# Shaping a minibinder against ribonuclease P protein

The target is the ribonuclease P protein component from Gammaproteobacteria.

Target sequence: MTNNDYKYPKTARLLSSKQFKNVFDFSDKKIHQPHLMTFIKKNELKNARLGLAITKKKVPTAVARNNLKRLIREDFRICNKNLGNVDIVFIVKKPIKEISDNELKKQIKVIFNKIMSYKV

Starting binder sequence: MDYILEMVLEVYEELKEEAGSGPVDFIEFVDEVFDRMEISLGRELTPEDYDEIFDLAKRVLDEKQQ

This is the structural model for those sequences.
Amino acid sequence: MTNNDYKYPKTARLLSSKQFKNVFDFSDKKIHQPHLMTFIKKNELKNARLGLAITKKKVPTAVARNNLKRLIREDFRICNKNLGNVDIVFIVKKPIKEISDNELKKQIKVIFNKIMSYKV
Amino acid sequence: MDYILEMVLEVYEELKEEAGSGPVDFIEFVDEVFDRMEISLGRELTPEDYDEIFDLAKRVLDEKQQ
């Protein structure tokens, strides 16, 4: 791993359309928050993986998309050892322009708490 | 269901026309259906609505593109 990759290493990423499609087709659970929808599928690996499918339509600016990605990745990193062997995909189902960063963080935290609770 | 299916098919045909010979992107497709269904129904979509739309859009795109 390179120094920049250790925070979100390649082994913790969903990277290909085939990997995303596998989660979409065979998810075990879907979790909803007002602005976010998340798909969870058990994997055959020894770690969790995260995929982010964020459209320009729902999050128009690159700054806002990068901010959302950082917030989700931070909770993924913090929760990592408690997530189990799952593939996780986030999509934005409603525009986030008019909600605060605090509200966005709350929704992300609820989702990760539900993923961890689902495992136990 | 018939209403959601009609919307999914309508959106697919519009996006296919815009894409020309290329494939329709799945996330952009389902995202457009979400927006149009919310407008058409005149209410916020429920989690069940989102799940149904997502699953229908996925099946339609799979069938139309392979």
């Amino acid at each position: 791993m390179t120094n920049n990759d250790y925070k979100y290493p390649k082994t913790a990423r969903l990277l290909s359309s085939k990997q995303f499609k596998n989660v979409f087709d065979f998810s075990d659970k879907k979790i909803h928050q007002p602005h976010l929808m998340t798909f969870i599928k058990k994997n055959e690996l020894k770690n969790a993986r995260l995929g982010l499918a964020i459209t320009k339509k729902k999050v128009p600016t690159a700054v806002a998309r990068n901010n959302l990605k950082r917030l989700i990745r931070e909770d993924f990193r913090i929760c990592n050892k408690n997530l189990g062997n799952v593939d996780i995909v986030f999509i934005v189902k409603k525009p986030i322009k008019e909600i605060s960063d605090n509200e966005l963080k709350k929704q992300i935290k609820v989702i990760f708490n539900k993923i961890m609770s689902y495992k136990v | 269901m018939d209403y959601i299916l009609e919307m999914v098919l309508e959106v697919y045909e519009e996006l296919k026309e815009e894409a020309g010979s290329g494939p329709v992107d799945f996330i952009e497709f389902v995202d457009e259906v979400f927006d149009r269904m919310e407008i058409s129904l005149g209410r916020e979509l429920t989690p069940e609505d989102y799940d149904e739309i997502f699953d229908l859009a996925k099946r339609v795109l799979d069938e139309k593109q392979q």

All structures and effects described here come from computational prediction, and real binding may differ.

## Helix 2 and its neighbors

The first mutant combines D31->S and D51->N, and is expected to bind about as well as the starting design. In the binder's helix 2, D31 hydrogen-bonds to the target's T55 and forms a salt bridge with the target's K58. The short, neutral serine only grazes that loop. In helix 3, asparagine preserves the hydrogen bond from position 51 to the target's H32, and elsewhere the binder's E32 settles against the target's K57. Neither acid appears indispensable here, but with nothing gained, the starting design stays.

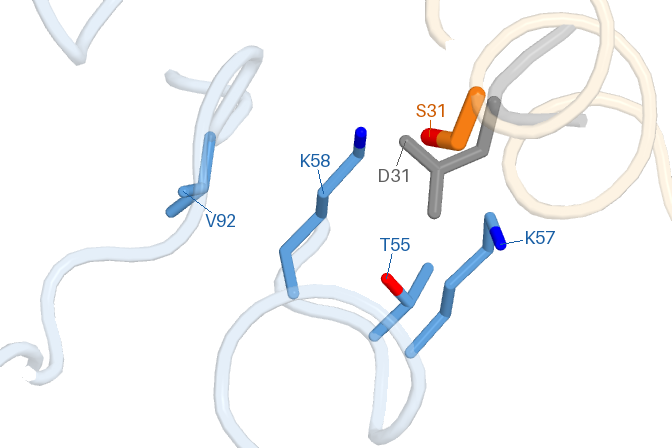
D31->S beside the target's T55, K57, K58 and V92, with the old side chain gray, the new one orange and the target's residues blue. Here and below, any dashes link polar atoms that lie close in one sampled model; a bond that most other predictions lack is treated as absent in the text.

The swap F26->D is expected to hurt. The binder's F26, in helix 2, lies against the target's F24, whereas aspartate leaves that ring and merely brushes the target's K21. The binder's F34 and F54 also lose their hold on the target's K93 and M37, respectively. A small, charged group is probably a poor substitute for ring-to-ring packing, even with a lysine nearby.

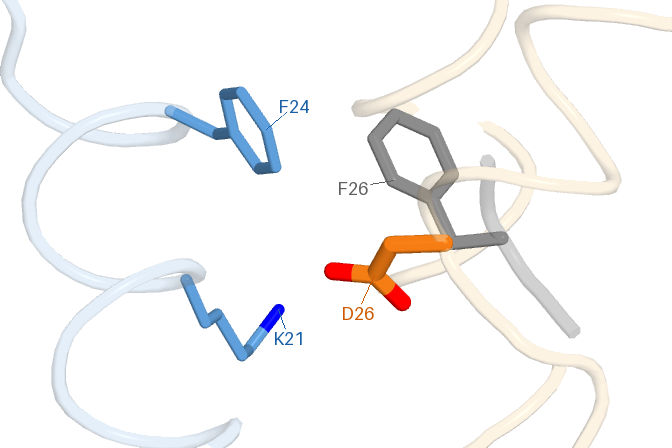
F26->D with the target's K21 and F24.

Next come D31->Y and P47->F, which together are expected to hurt. Tyrosine trades the aspartate's hydrogen bond and salt bridge for packing on the target's K57, K58 and V92, plus a hydrogen bond to the V92 backbone. In helix 3, phenylalanine keeps the proline's contact with the target's H32, adds a backbone hydrogen bond there and reaches Q33. Meanwhile, the binder's I27, F34 and D35 lose their packing on the target's A53, K93 and K57, respectively. The bulky rings may make their own contacts at the expense of the fit along helix 2.

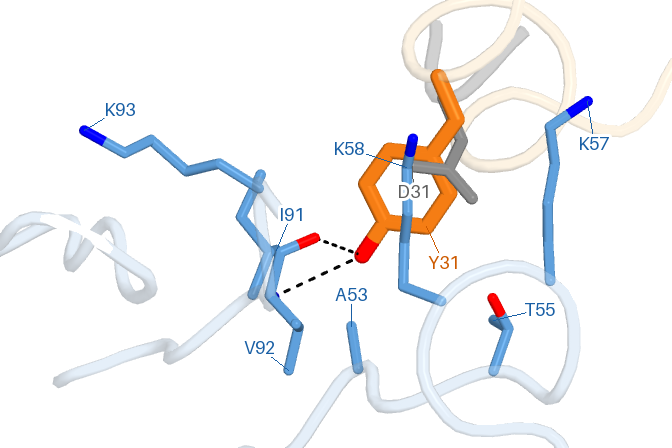
D31->Y among the target's A53, T55, K57, K58, I91, V92 and K93.

Pairing D35->F with K58->Y is expected to hurt binding. The binder's D35 forms salt bridges with the target's K57 and K58, while phenylalanine finds no lasting partner. In helix 3, the binder's own K58 packs on the target's F24 and D25 and pairs with the charge of D25. Tyrosine retains the packing and hydrogen-bonds to the target's K21 and D25, but has no charge to offer. Lost charge pairing is a plausible cost at either site.

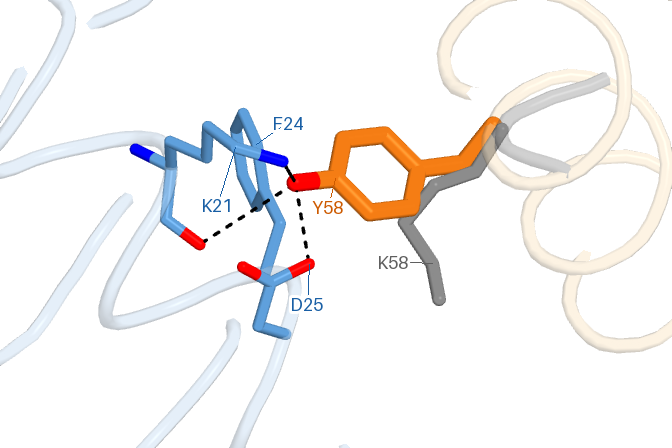
The binder's K58->Y swap beside the target's K21, F24 and D25.

With F34->W alone, the mutant is expected to bind better. The binder's F34, in helix 2, rests only on the target's K93. Tryptophan keeps that contact and extends to M37 and I91 on the target's strands, although the binder's F54 gives up M37. The larger indole ring probably covers this nonpolar patch more fully. This becomes the best design so far, and W34 is carried forward.

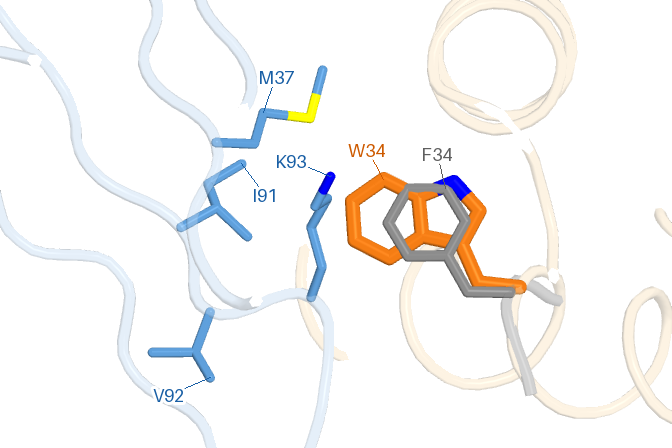
F34->W against the target's M37, I91, V92 and K93.

Lengthening two binder acids, through D35->E and D55->E, is expected to hurt. E35 still forms a salt bridge with the target's K57, but no longer packs on it or pairs with the target's K58. In helix 3, E55 keeps the aspartate's salt bridge to the target's K30, while the binder's K58 stops packing on the target's D25. Since the charges are unchanged, the likely issue is geometry: an extra methylene moves a carboxylate and makes it more mobile.

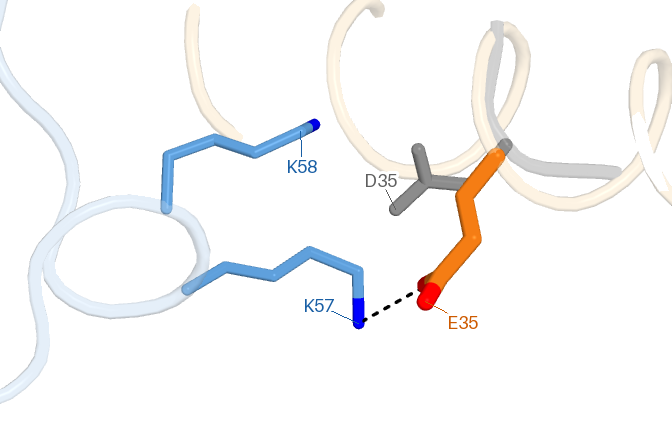
D35->E near the target's K57 and K58.

## Helix 3 along the target's strands

The mutant carrying D51->E and F54->A is expected to hurt binding severely. Glutamate maintains the hydrogen bond to the target's H32, with its packing shifted from H32 to K30. The change at position 54 is more drastic. In the best design so far, the binder's F54 packs against the target's F24, F39 and I91, whereas alanine scarcely reaches F39. The binder's D55 and K58 also lose their salt bridges to the target's K30 and D25. Removing the ring probably leaves a hollow and loosens the adjoining helix, though the two swaps are not tested apart.

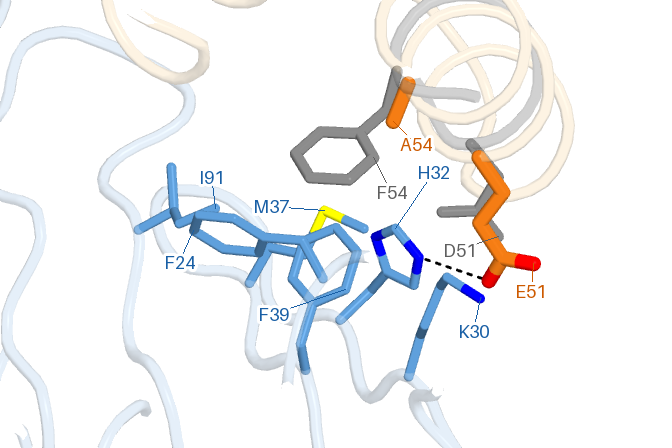
D51->E and F54->A with the target's F24, K30, H32, M37, F39 and I91.

On its own, D51->P is also expected to hurt a great deal. The binder's D51 packs on the target's H32 and hydrogen-bonds to it. With proline, the prediction yields no reliable arrangement of the complex, so new contacts cannot be described. Proline lacks both a polar side chain and the backbone NH used in helical hydrogen bonding, so it may distort helix 3 as well as remove the link to H32.

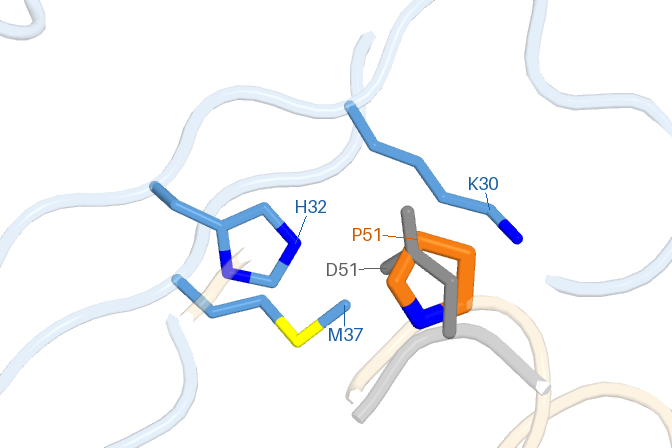
D51->P laid onto the earlier design's pose, near the target's K30, H32 and M37.

Y50->F and D62->S each remove a polar group from helix 3, and the combination is expected to hurt. The binder's Y50 lies against the target's H32 and K93, while phenylalanine leaves H32 and lies on K93 and K94. Farther along, the binder's D62 forms a salt bridge with the target's K21 but sits close to the like charge of the target's D25. Serine gives up the attraction and the repulsion alike. Any relief from that repulsion seems too small to offset what the mutant loses.

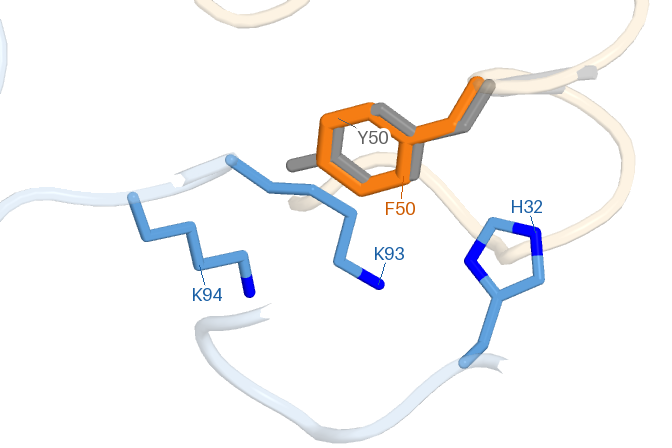
Y50->F beside the target's H32, K93 and K94.

The swaps I27->V and P47->D are together expected to help. Valine is a slightly smaller branched residue than isoleucine, and it preserves the packing of helix 2 on the target's F24 and A53. Aspartate keeps the proline's contact with the target's H32 and adds a salt bridge to K93. Acids also tend to suit the beginning of a helix, where position 47 sits. The new charge pair is an attractive explanation, although valine may contribute. Both swaps enter the best design so far.

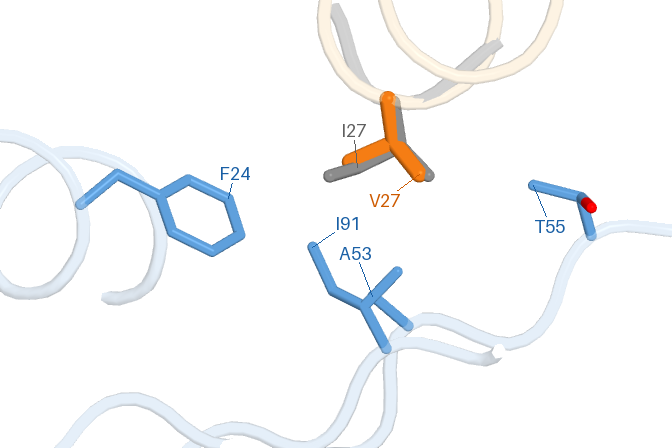
I27->V with the target's F24, A53, T55 and I91.

## The surface around the target's F24 and F39

Introducing E38->K with F54->V is expected to hurt. The binder's E38, in helix 2, only skims the target's K94, and lysine there makes no persistent contact. Valine at position 54 still packs on the target's F39 but falls short of F24, which the binder's K58 also leaves. Reduced coverage of F24 is a likely cost, and an added positive charge near the target's lysines may be another.

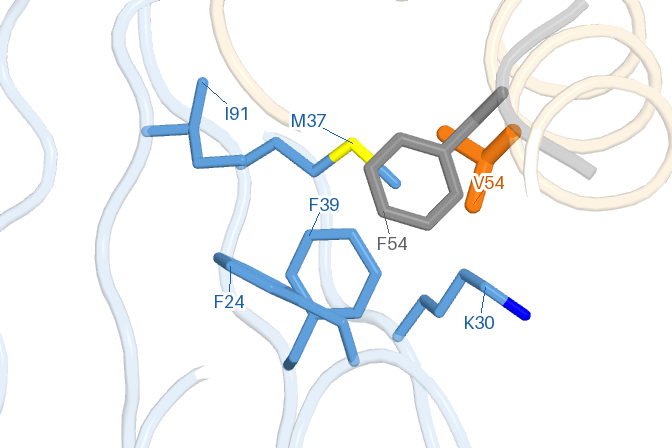
F54->V facing the target's F24, K30, M37, F39 and I91.

For E32->M with F54->L, the change is expected to hurt badly. Methionine cannot reproduce the salt bridge between the binder's E32 and the target's K57, and hardly meets that lysine. Leucine packs on the target's K30, M37 and F39, but misses F24, and the binder's K58 again loses F24 too. Hydrophobic character alone may be insufficient at position 54, although the missing salt bridge could account for part of the loss.

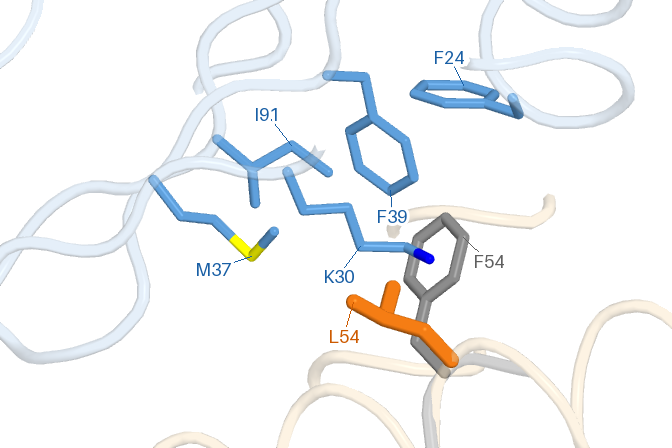
F54->L facing the target's F24, K30, M37, F39 and I91.

The single swap F54->Y adds just a hydroxyl group, and is expected to hurt. Tyrosine retains the ring's contacts with the target's F24 and F39, touches K30 and hydrogen-bonds to the F24 backbone. Across the interface, however, the binder's D31 loses its hydrogen bond to the target's T55. Accommodating the hydroxyl may shift the binder, or carry a cost for burying a polar group. Taken with the smaller replacements, this suggests a site closely matched to phenylalanine.

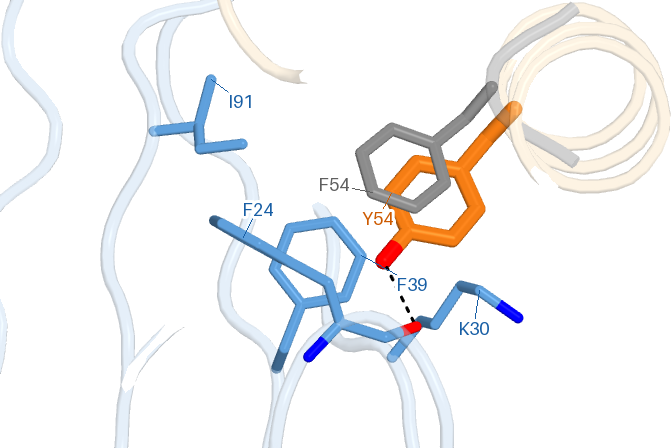
F54->Y with the target's F24, K30, F39 and I91.

## Charged and polar partners of the two helices

A mutant with D35->Y and D47->L is expected to hurt binding sharply. Both new side chains keep some packing, tyrosine on the target's K57 and leucine on its H32. What disappears is charge pairing: between the binder's D35 and the target's K57 and K58, and between the binder's D47 and the target's K93. The binder's D31 and E32 gain packing on the target's K57, but this apparently cannot replace acids facing such a basic surface.

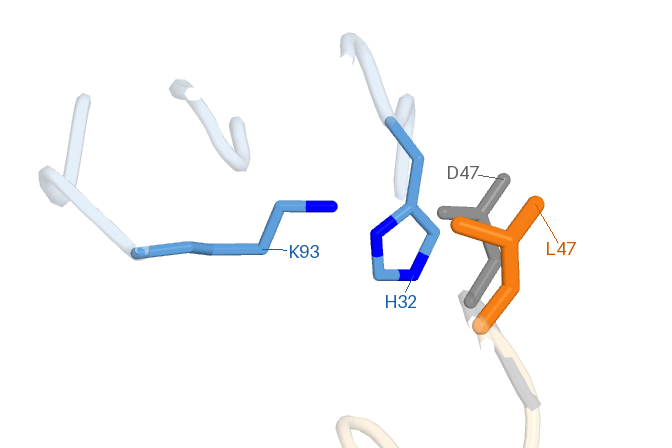
D47->L beside the target's H32 and K93.

Making E17->A and K58->R in the binder is expected to help. Position 17, in helix 1, has no stable contact with the target before or after. Arginine does what lysine did, packing on the target's F24 and D25 and forming a salt bridge with D25, while the binder's D31 gains packing on the target's T55. Such similar contacts do not clearly explain the gain. Arginine's flat guanidinium group may suit a neighboring ring and carboxylate, or alanine may stabilize helix 1. Both swaps are kept in the best design so far.

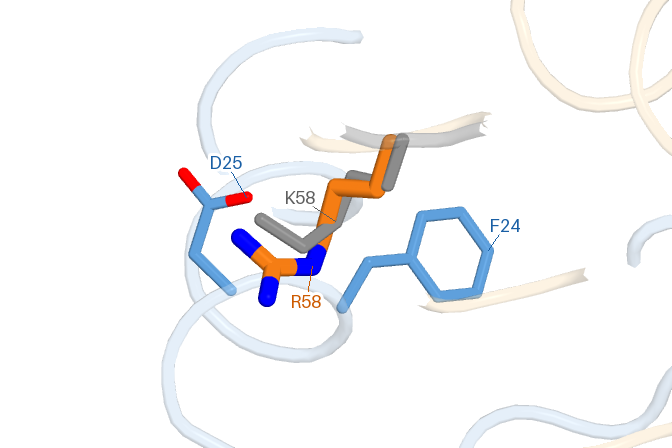
The binder's K58->R swap against the target's F24 and D25.

Combining D55->E with R58->N is expected to hurt. This time, glutamate at position 55 fails to hold the salt bridge to the target's K30. Asparagine hydrogen-bonds to the target's D25, but lacks arginine's charge and no longer packs on F24 or D25. The binder's F54 gains contact with the target's I91, yet this stretch of helix 3 is probably less well anchored overall.

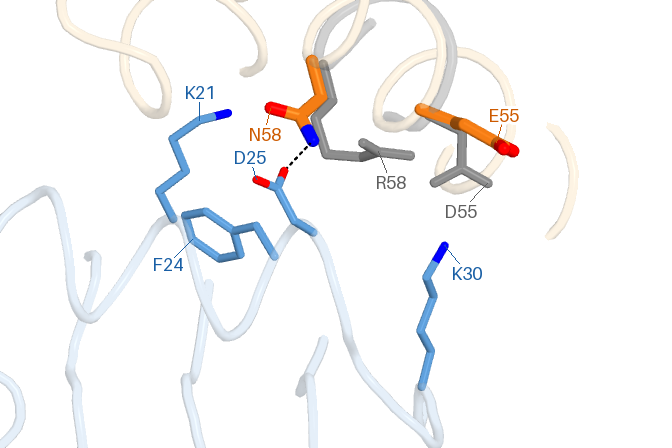
R58->N and D55->E with the target's K21, F24, D25 and K30.

At the same two positions, D55->W and R58->Y are expected to hurt greatly. Tryptophan replaces the salt bridge to the target's K30 with only glancing contacts. Tyrosine packs on the target's F24 and D25 and hydrogen-bonds to D25 and the K21 backbone, but forms no salt bridge. The binder's V27 also slips off the target's F24. As in the earlier mutant with tyrosine at position 58, hydrogen bonds do not appear to make up for lost charge pairs.

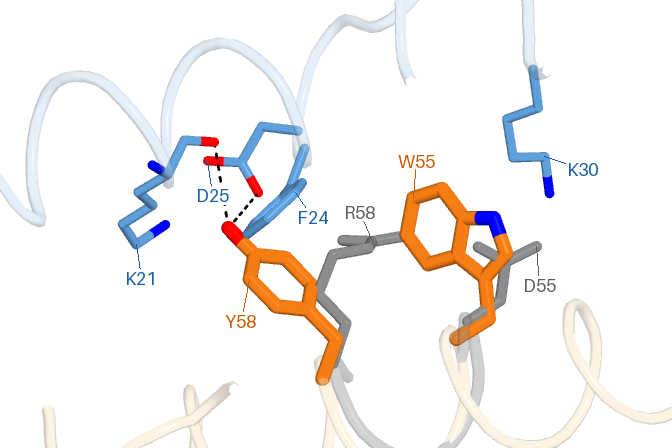
R58->Y and D55->W with the target's K21, F24, D25 and K30.

Exchanging neighboring binder residues through Y50->D and D51->Y is expected to hurt considerably. D50 keeps the packing on the target's K93, adds a salt bridge to it, and packs on and hydrogen-bonds to H32. Y51 preserves the contacts with H32 and spreads onto the target's K30 and M37. These local gains do not explain the outcome, but losses in helix 2 may: the binder's D31 leaves the target's T55, and W34 leaves I91. The relocated ring may change how the whole binder sits.

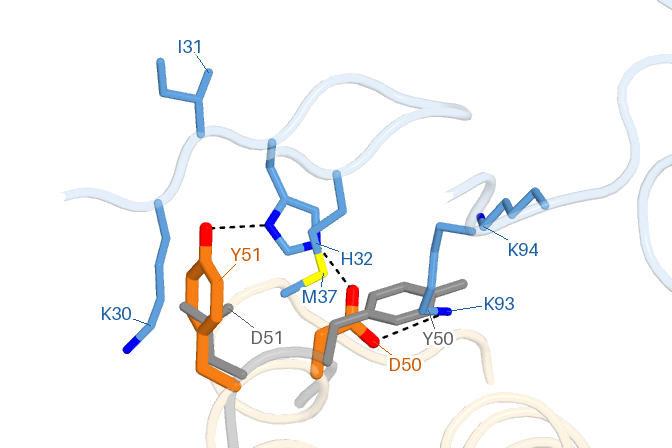
D51->Y and Y50->D among the target's K30, I31, H32, M37, K93 and K94.

## The resulting design

The overall best design carries E17->A, I27->V, F34->W, P47->D and K58->R. It is predicted to bind far better than the starting design, and its interface is modelled with confidence.

Final binder sequence: MDYILEMVLEVYEELKAEAGSGPVDFVEFVDEVWDRMEISLGRELTDEDYDEIFDLARRVLDEKQQ

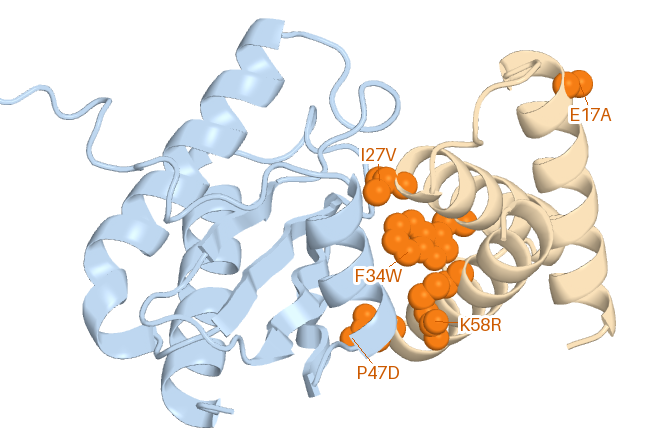
The whole final complex, with the target pale blue, the binder pale orange and the side chains that differ from the start as orange spheres.

## What this target wants from a binder

The predictions favor a closely fitted nonpolar center. The binder's F26 and a branched residue at position 27 cover the target's F24, with position 27 also reaching A53. Tryptophan at position 34 covers the target's M37 and I91, and is the only favorable swap tested alone. Position 54 favors phenylalanine against the target's F24 and F39, since every mutant with a smaller residue or tyrosine there is expected to hurt.

Around this center, the predictions favor complementary charges. The binder's E32 and D35 face the target's K57 and K58 loop, while D47, D55 and D62 pair with the target's K93, K30 and K21, respectively. Binder position 58 suits a long, positive side chain, arginine in the best design, that lies on the target's F24 and pairs with D25. A compact polar residue at position 51 serves the target's H32, with Y50 alongside resting on the target's K93. Asparagine at 51 and serine at 31 appear tolerated together. Most of these preferences come from paired swaps, so individual contributions remain uncertain.

The predictions argue against an acid in place of F26, proline at position 51, and bulky neutral residues in place of the charged ones. They also discourage accepting new local contacts when the cost is a poorer fit for the other helix.